Scientist: The binder covers a patch of small, mostly polar residues on the loops and strands of a bacterial DUF2190 family protein.

The target is MATNFVQEGKTLDYTASGADVASGEFVVVGILGGVAKTAIADGKTGAVCISGVFSVAKASGAVTQGAKLYWNSSNSNLTTTASGNTLVGVAAAAAASGDATVKILLNVGL

The starting nanobody is EVQLVESGGGLVQAGGSLRLSCAASGSFSDVDVNRWYRQAPGKQRELVASIDNDGDTAYVDSVKGRFTISRDNAENTLYLQMNSLKPEDTAVYYCWDKYRSSPGGGYWGQGTQVTVSS

Modelled complex:
């Protein structure tokens, strides 16, 4: 066992600021996408998942499997449009234009 | 600060209909996106439907063709018309609004219970 091991790196501690974070809500931690494991009240710290596949709100438009997905903070959704948005992973499965969500594989392809 | 109040939940038999309302204290002229979420016992909160300020709507597969999201900009009220209800639709339903002027995430309502009996 390496003596400098700290943790598996599948979650990070995240401190909510400016608003409450609901369980399952998407957040950005620097360049990383994350999904809150639990509700996190404003000013409190909770765990955010930074690996795995999650269903997250998406912008209109079809998404192909493996497409890059960017977080649009203004609309609080994932989009395939890079400009003005933060790359947070890739589509784990295709999604139709009118689908409300897409499955994102977090933090792959960054 | 914006407050959201859901109403219209209740007990209904399978195959029935309910219309949920969410009255907002903030103006929909400043809203980028409105959404309905739901949370069933023992499950995480999931997106149900969304509508943006251009009127574009989106739904999850489990509710397509049965649920309709709409909003009334004059009354600052979000609606969810739920038809052909199934026991699997039993959950607390929450509205969520994202305002252009808000620096953080969106605002949540307190939730309204929908129970669909078989």
């Amino acid at each position: 066992m390496a003596t400098n091991f700290v943790q598996e790196g599948k979650t990070l501690d995240y401190t909510a600021s400016g608003a409450d974070v609901a369980s399952g809500e998407f957040v950005v931690v620097g360049i990383l996408g994350g999904v809150a494991k639990t509700a996190i009240a404003d000013g409190k710290t909770g765990a955010v998942c930074i690996s795995g596949v999650f269903s997250v709100a998406k912008a209109s438009g079809a998404v192909t499997q493996g497409a890059k997905l960017y977080w649009n903070s203004s609309n609080s959704n994932l989009t395939t449009t890079a400009s003005g948005n933060t790359l947070v992973g890739v589509a784990a499965a295709a999604a139709a234009s009118g689908d409300a969500t897409v499955k994102i594989l977090l933090n792959v392809g960054l | 600060e914006v407050q959201l109040v859901e109403s219209g939940g209740g007990l209904v038999q399978a195959g029935g209909s309910l219309r949920l309302s969410c009255a907002a204290s903030g103006s929909f002229s400043d809203v980028d996106v409105n959404r309905w979420y739901r949370q069933a016992p023992g499950k995480q909160r999931e997106l149900v439907a969304s509508i943006d300020n251009d009127g574009d709507t989106a739904y999850v597969d489990s509710v397509k063709g049965r649920f309709t999201i709409s909003r009334d900009n004059a009354e600052n009220t979000l609606y969810l018309q739920m038809n052909s209800l199934k026991p699997e639709d039993t959950a607390v339903y929450y509205c969520w609004d994202k305002y252009r002027s808000s620096p953080g995430g969106g605002y949540w309502g307190q939730g309204t219970q929908v129970t669909v009996s078989s």

Numbering is sequential along each chain, with no antibody scheme. How do the two meet?

Colleague: Every structure and binding effect here is computed, not measured. Around the target's Ser73 to Ser76 sit the binder's Val33 and Arg35 from CDR1, and Trp96 and Lys98 from CDR3. The target's Gly98 to Thr101 meet Ala58 and Tyr59 from CDR2, and framework residues Leu47, Asp61 and Lys64. We compare each mutant with the parent, the best design so far.

Scientist: Give me a call on tyrosine in place of the binder's Gly105: keep, cut, or indifferent?

Colleague: Indifferent; predicted binding is flat. This CDR3 glycine only grazes the target's Ala19. Tyrosine rests against it more fully, but covering a small methyl group apparently earns little. Glycine stays.

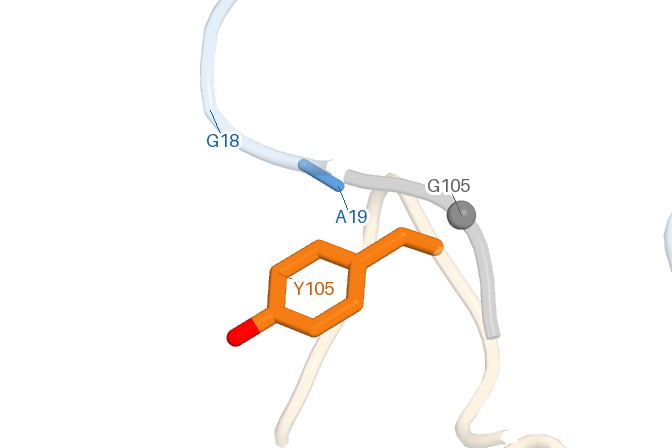
Tyrosine in place of Gly105 near Gly18 and Ala19, with the old side chain gray, the new one orange and target residues blue. Each close-up shows one of several predicted models, with close polar atoms joined by dashes; the text counts only contacts that most of the models share.

Scientist: Is the mutant with glutamate in place of Ala58 predicted to be the better binder?

Colleague: No, predicted worse. Alanine in CDR2 lies against the target's Ala100, while the mutant has no reliable placement. A long, charged side chain may be hard to fit there.

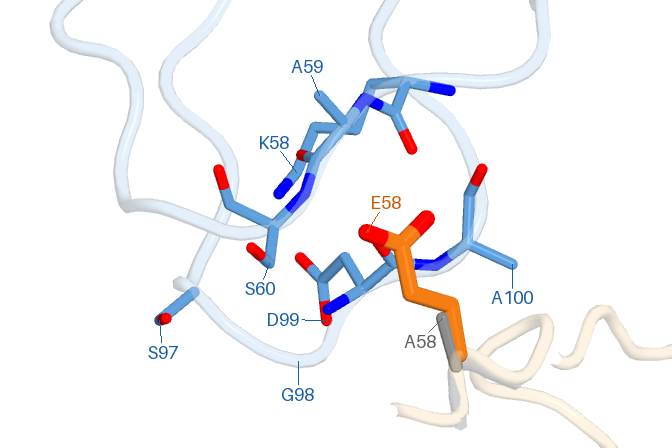
Glutamate in place of Ala58, laid onto the parent's pose, near the target's Ser60 and Gly98 to Ala100.

Scientist: Classify glycine in place of Tyr59 as affinity-enhancing, affinity-reducing, or neutral.

Colleague: Affinity-reducing, by prediction. Tyr59 hydrogen-bonds backbone to backbone with the target's Gly98 and Ala100, and with glycine the pose is uncertain. Glycine has the same bonding groups, but its flexibility may loosen this stretch of CDR2.

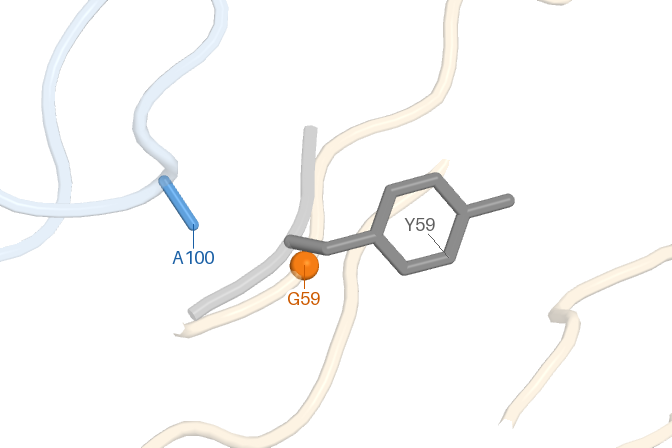
Glycine in place of Tyr59, beside the target's Ala100.

Scientist: So if I introduce serine in place of Arg35, does binding go down?

Colleague: Yes, it is predicted to drop. Arginine lies against the target's Ser76 and donates hydrogen bonds to the backbone of Asn75 and Ser76. Serine is probably too short to do that, and the mutant finds no dependable pose.

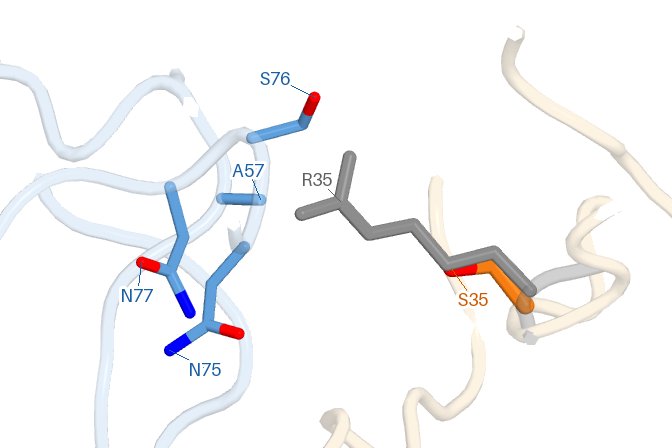
Serine in place of Arg35, with the target's Ala57 and Asn75 to Asn77.

Scientist: What's your call on histidine in place of Tyr59?

Colleague: Indifferent; computed binding is about level. The pose is uncertain, though, so I can't say the backbone bonds to the target's Gly98 and Ala100 survive. Another single ring may be an adequate stand-in, but tyrosine stays.

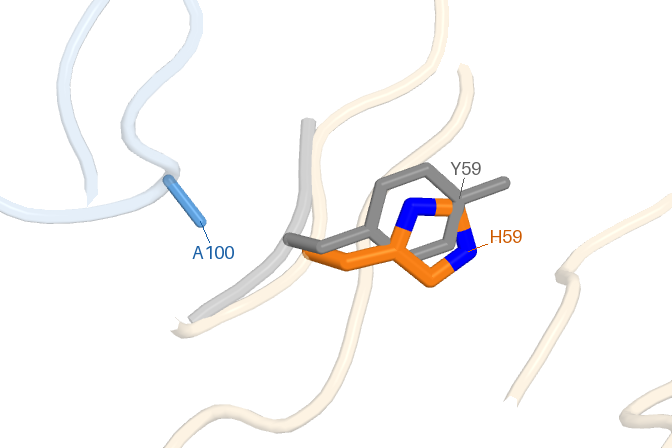
Histidine in place of Tyr59, beside the target's Ala100.

Scientist: Does asparagine in place of Asp56 make a better binder?

Colleague: Yes, predicted better. The CDR2 aspartate hardly reaches the target's Ser60, whereas asparagine settles against it. The shape is similar but the charge is gone, which plausibly makes it cheaper to shed water on contact. This mutant becomes the parent.

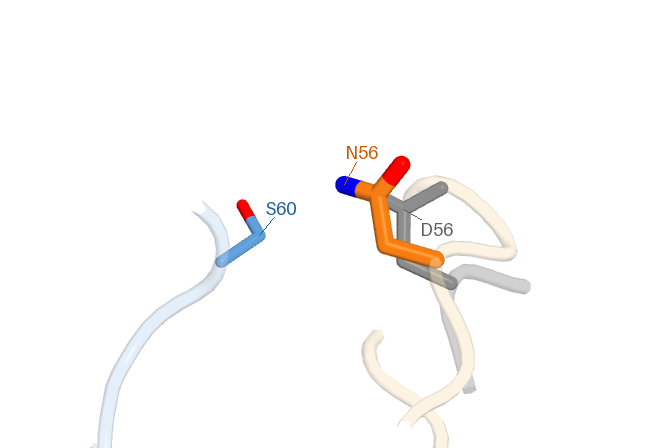
Asparagine in place of Asp56, next to the target's Ser60.

Scientist: How would you classify proline in place of Gly104?

Colleague: Affinity-enhancing in the prediction. Glycine skims the target's Ala19, and proline makes only light contact with Ala19, Glu25 and Ser76. But the binder's Lys98 gains hydrogen bonds to the target's Ser74 backbone and to Ser76. I infer that proline stiffens CDR3 in a shape that positions the lysine. The parent now carries Asn56 and Pro104.

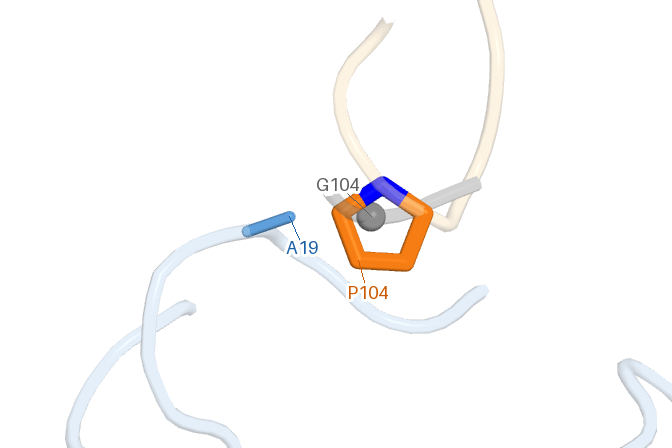
Proline in place of Gly104, near the target's Ala19.

Scientist: If I introduce glutamine in place of Ala58, does binding go down?

Colleague: Yes, predicted binding drops sharply. Alanine fits against the target's Gly98 and Ala100. Glutamine also reaches Ser60 and Asp99, but the binder shifts and its Lys98 loses the bond to the Ser74 backbone. Since neutral glutamine and charged glutamate both fare worse, size looks like the shared problem.

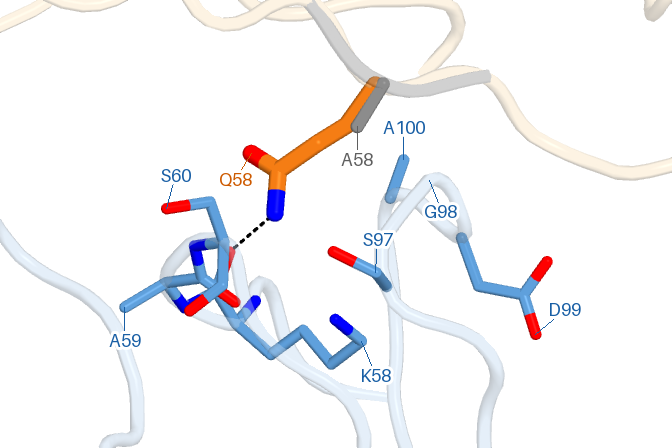
Glutamine in place of Ala58, with the target's Ser60 and Gly98 to Ala100.

Scientist: Keep, cut, or indifferent on glutamate in place of Asp54?

Colleague: Indifferent; modelled binding holds steady. Neither side chain makes lasting contact with the target from this CDR2 position, so a longer acid has little to change. Aspartate stays.

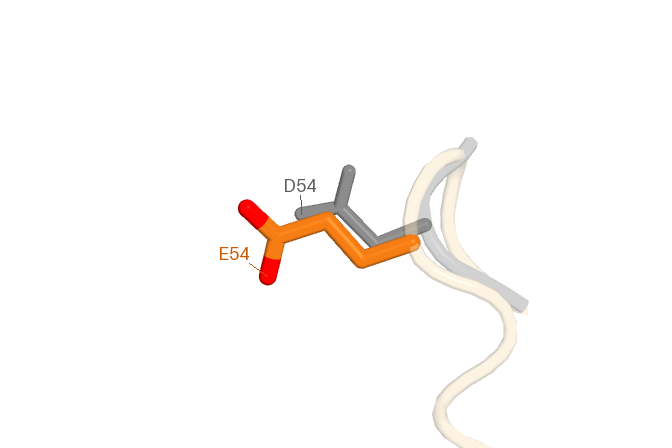
Glutamate in place of Asp54, with no target residue close enough to draw.

Scientist: Is tryptophan in place of Tyr59 predicted to bind better?

Colleague: No, predicted far worse. The backbone bonds to the target's Gly98 and Ala100 remain, but the binder's Ala58 loses contact with Gly98, and Lys98 loses its bond to the Ser74 backbone. The larger double ring may disturb how the binder sits, even though the backbone does the bonding here.

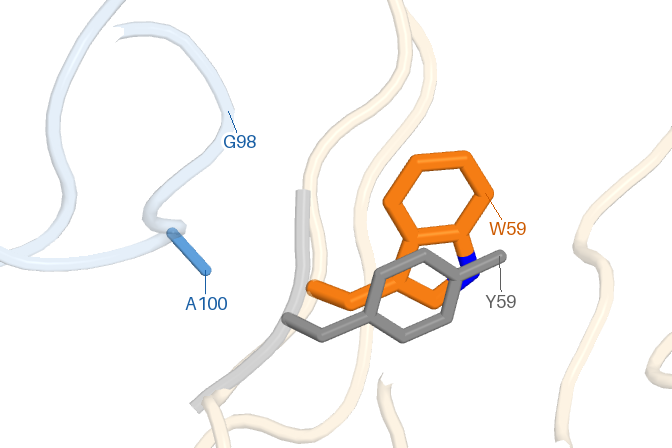
Tryptophan in place of Tyr59, with the target's Gly98 and Ala100.

Scientist: Classify glutamate in place of Asn56.

Colleague: Strongly affinity-reducing, as computed. Glutamate forms a hydrogen bond to the target's Ser60, where asparagine simply nestles against it. Yet the binder's Ala58 lets go of Gly98, and Lys98 of the Ser74 backbone. With aspartate also trailing asparagine, negative charge seems unwelcome here, even when it brings a new bond.

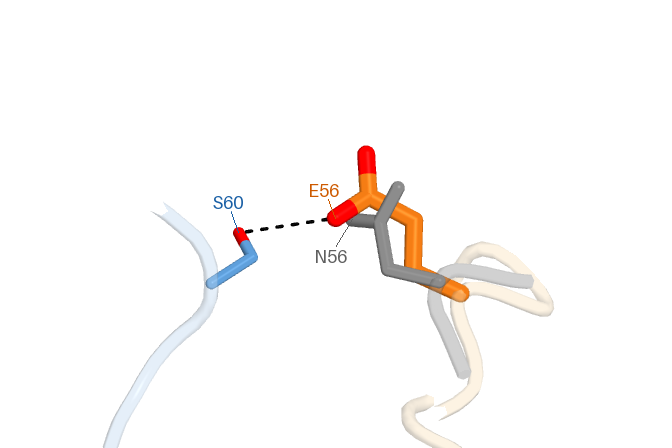
Glutamate in place of Asn56, next to the target's Ser60.

Scientist: Does binding go down with isoleucine in place of Arg35?

Colleague: Yes, it drops steeply in the prediction, and no trustworthy pose emerges. Isoleucine has more bulk than serine, but its side chain cannot replace arginine's hydrogen bonds to the backbone of the target's Asn75 and Ser76.

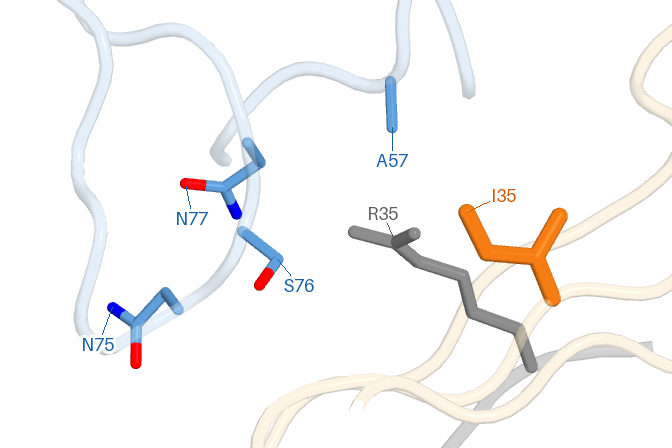
Isoleucine in place of Arg35, with the target's Ala57 and Asn75 to Asn77.

Scientist: Give me a call on lysine in place of Asp32.

Colleague: Keep; predicted binding improves greatly. The CDR1 aspartate just brushes the target's Ser74 and Asn75, while lysine hydrogen-bonds to Ser74. A long, flexible donor seems to suit this oxygen-rich loop, though removing the negative charge may help too. Lys32 joins Asn56 and Pro104 in the parent.

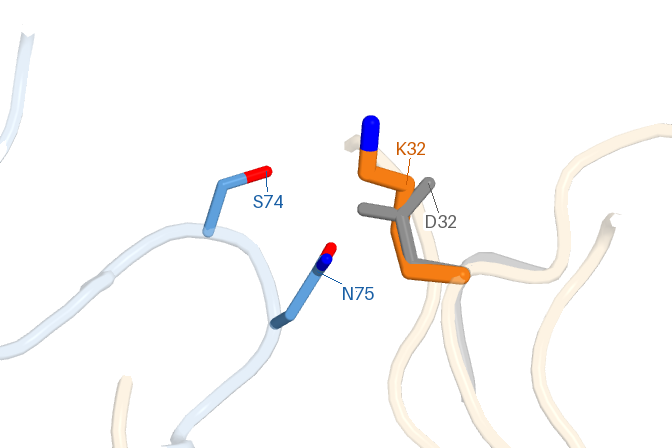
Lysine in place of Asp32, with the target's Ser74 and Asn75.

Scientist: On this parent, is tyrosine in place of Gly105 predicted to be better?

Colleague: No, predicted much worse. Glycine makes slight contact with the target's Glu25. Tyrosine lies against Ala19, Val21 and Glu25, and the binder's Lys98 presses closer on Ser76, so the contacts don't explain the loss. The same edit is neutral in the starting design; perhaps the loop needs glycine's freedom once proline sits next door.

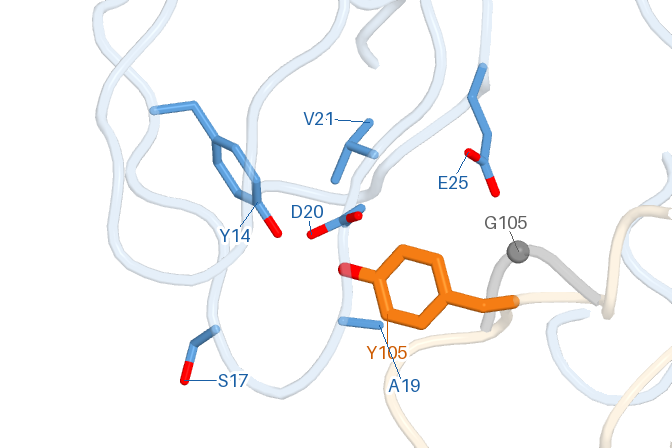
Tyrosine in place of Gly105, with the target's Ala19, Val21 and Glu25.

Scientist: Where do you class histidine in place of Asn56?

Colleague: Neutral, by prediction. Histidine rests on the target's Ser60 as asparagine does, and the binder's Lys32 adds contact with Asn75 to no evident benefit. Both side chains are polar and usually uncharged, which may be what this spot needs. Asparagine stays.

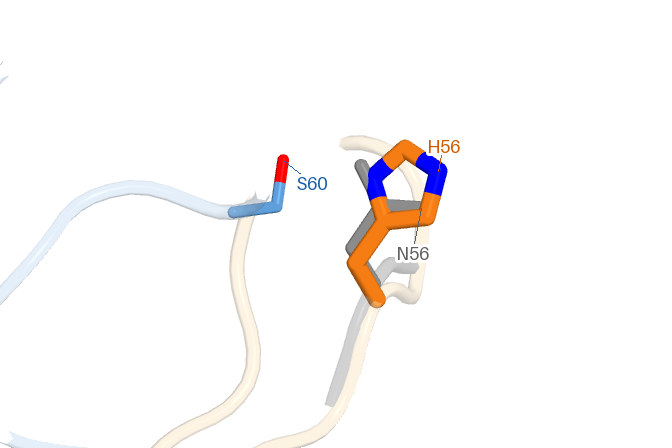
Histidine in place of Asn56, next to the target's Ser60.

Scientist: And if I introduce leucine in place of Arg35, does binding go down?

Colleague: Yes, computed binding falls a long way, and the binder cannot be placed with confidence. Like serine and isoleucine, leucine lacks arginine's reach and charged tip, which the backbone carbonyls of the target's Asn75 and Ser76 appear to need.

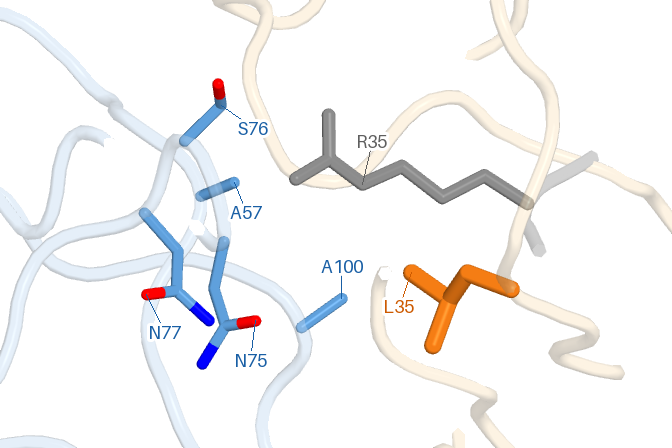
Leucine in place of Arg35, with the target's Ala57, Asn75 to Asn77 and Ala100.

Scientist: What's the call on leucine in place of the binder's Lys98?

Colleague: Cut; predicted binding worsens. Lysine hydrogen-bonds to the backbone of the target's Ser73 and Ser74, and to Ser76. Leucine's side chain can make none of those bonds, and it lies against Ala57 in a different pose. That suggests the lysine helps set the binder's orientation.

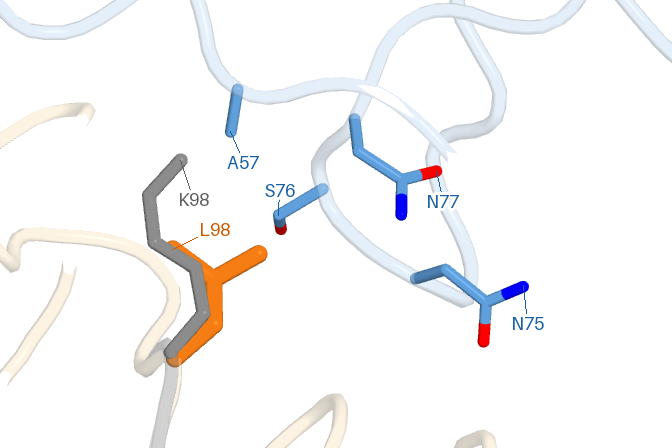
Leucine in place of Lys98, with the old binder laid onto the new pose, near the target's Ala57 and Asn75 to Asn77.

Scientist: Which design comes out best overall?

Colleague: The one with Lys32, Asn56 and Pro104. It is predicted to bind far better than the start, with a confidently modelled interface in which the Pro104 backbone also hydrogen-bonds to the target's Ser76.

Its sequence is EVQLVESGGGLVQAGGSLRLSCAASGSFSDVKVNRWYRQAPGKQRELVASIDNDGNTAYVDSVKGRFTISRDNAENTLYLQMNSLKPEDTAVYYCWDKYRSSPPGGYWGQGTQVTVSS

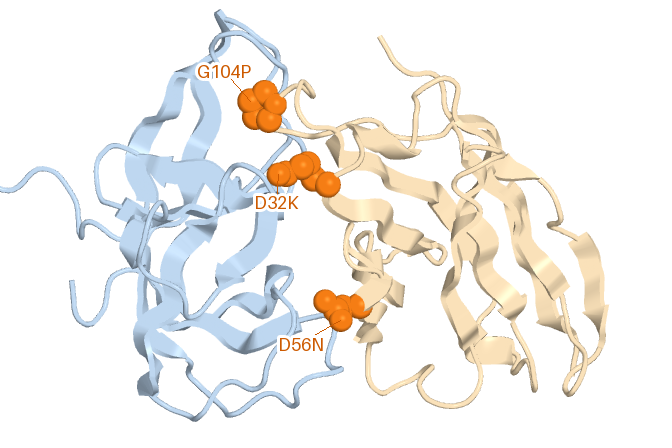
The whole final complex, with the target pale blue, the binder pale orange and the side chains that differ from the start as orange spheres.

Scientist: So what does this target want from a binder?

Colleague: Against its Ser73 to Ser76, the predictions favor long, positive hydrogen-bond donors: the binder's Lys32, Arg35 and Lys98. Proline at binder position 104 seems to support that network, with glycine beside it at 105. Against the target's Ser60 and Gly98 to Ala100, they favor a close fit: a neutral polar residue at binder position 56, small alanine at 58, and tyrosine, or less certainly histidine, at 59 for backbone pairing.

The binder's Val33, Leu47 and Trp96 supply nonpolar contact, and Lys64 forms a salt bridge with the target's Asp99, which also has the binder's like-charged Asp61 nearby. None of those is tested by an edit.

On the binder, the predictions argue against acids at 32 and 56, long side chains at 58, glycine or tryptophan at 59, and tyrosine following Pro104. They also disfavor serine at 35 and hydrophobic replacements at 35 or 98. Extra contacts are a poor guide, especially when the bonds to the serine-rich loop give way.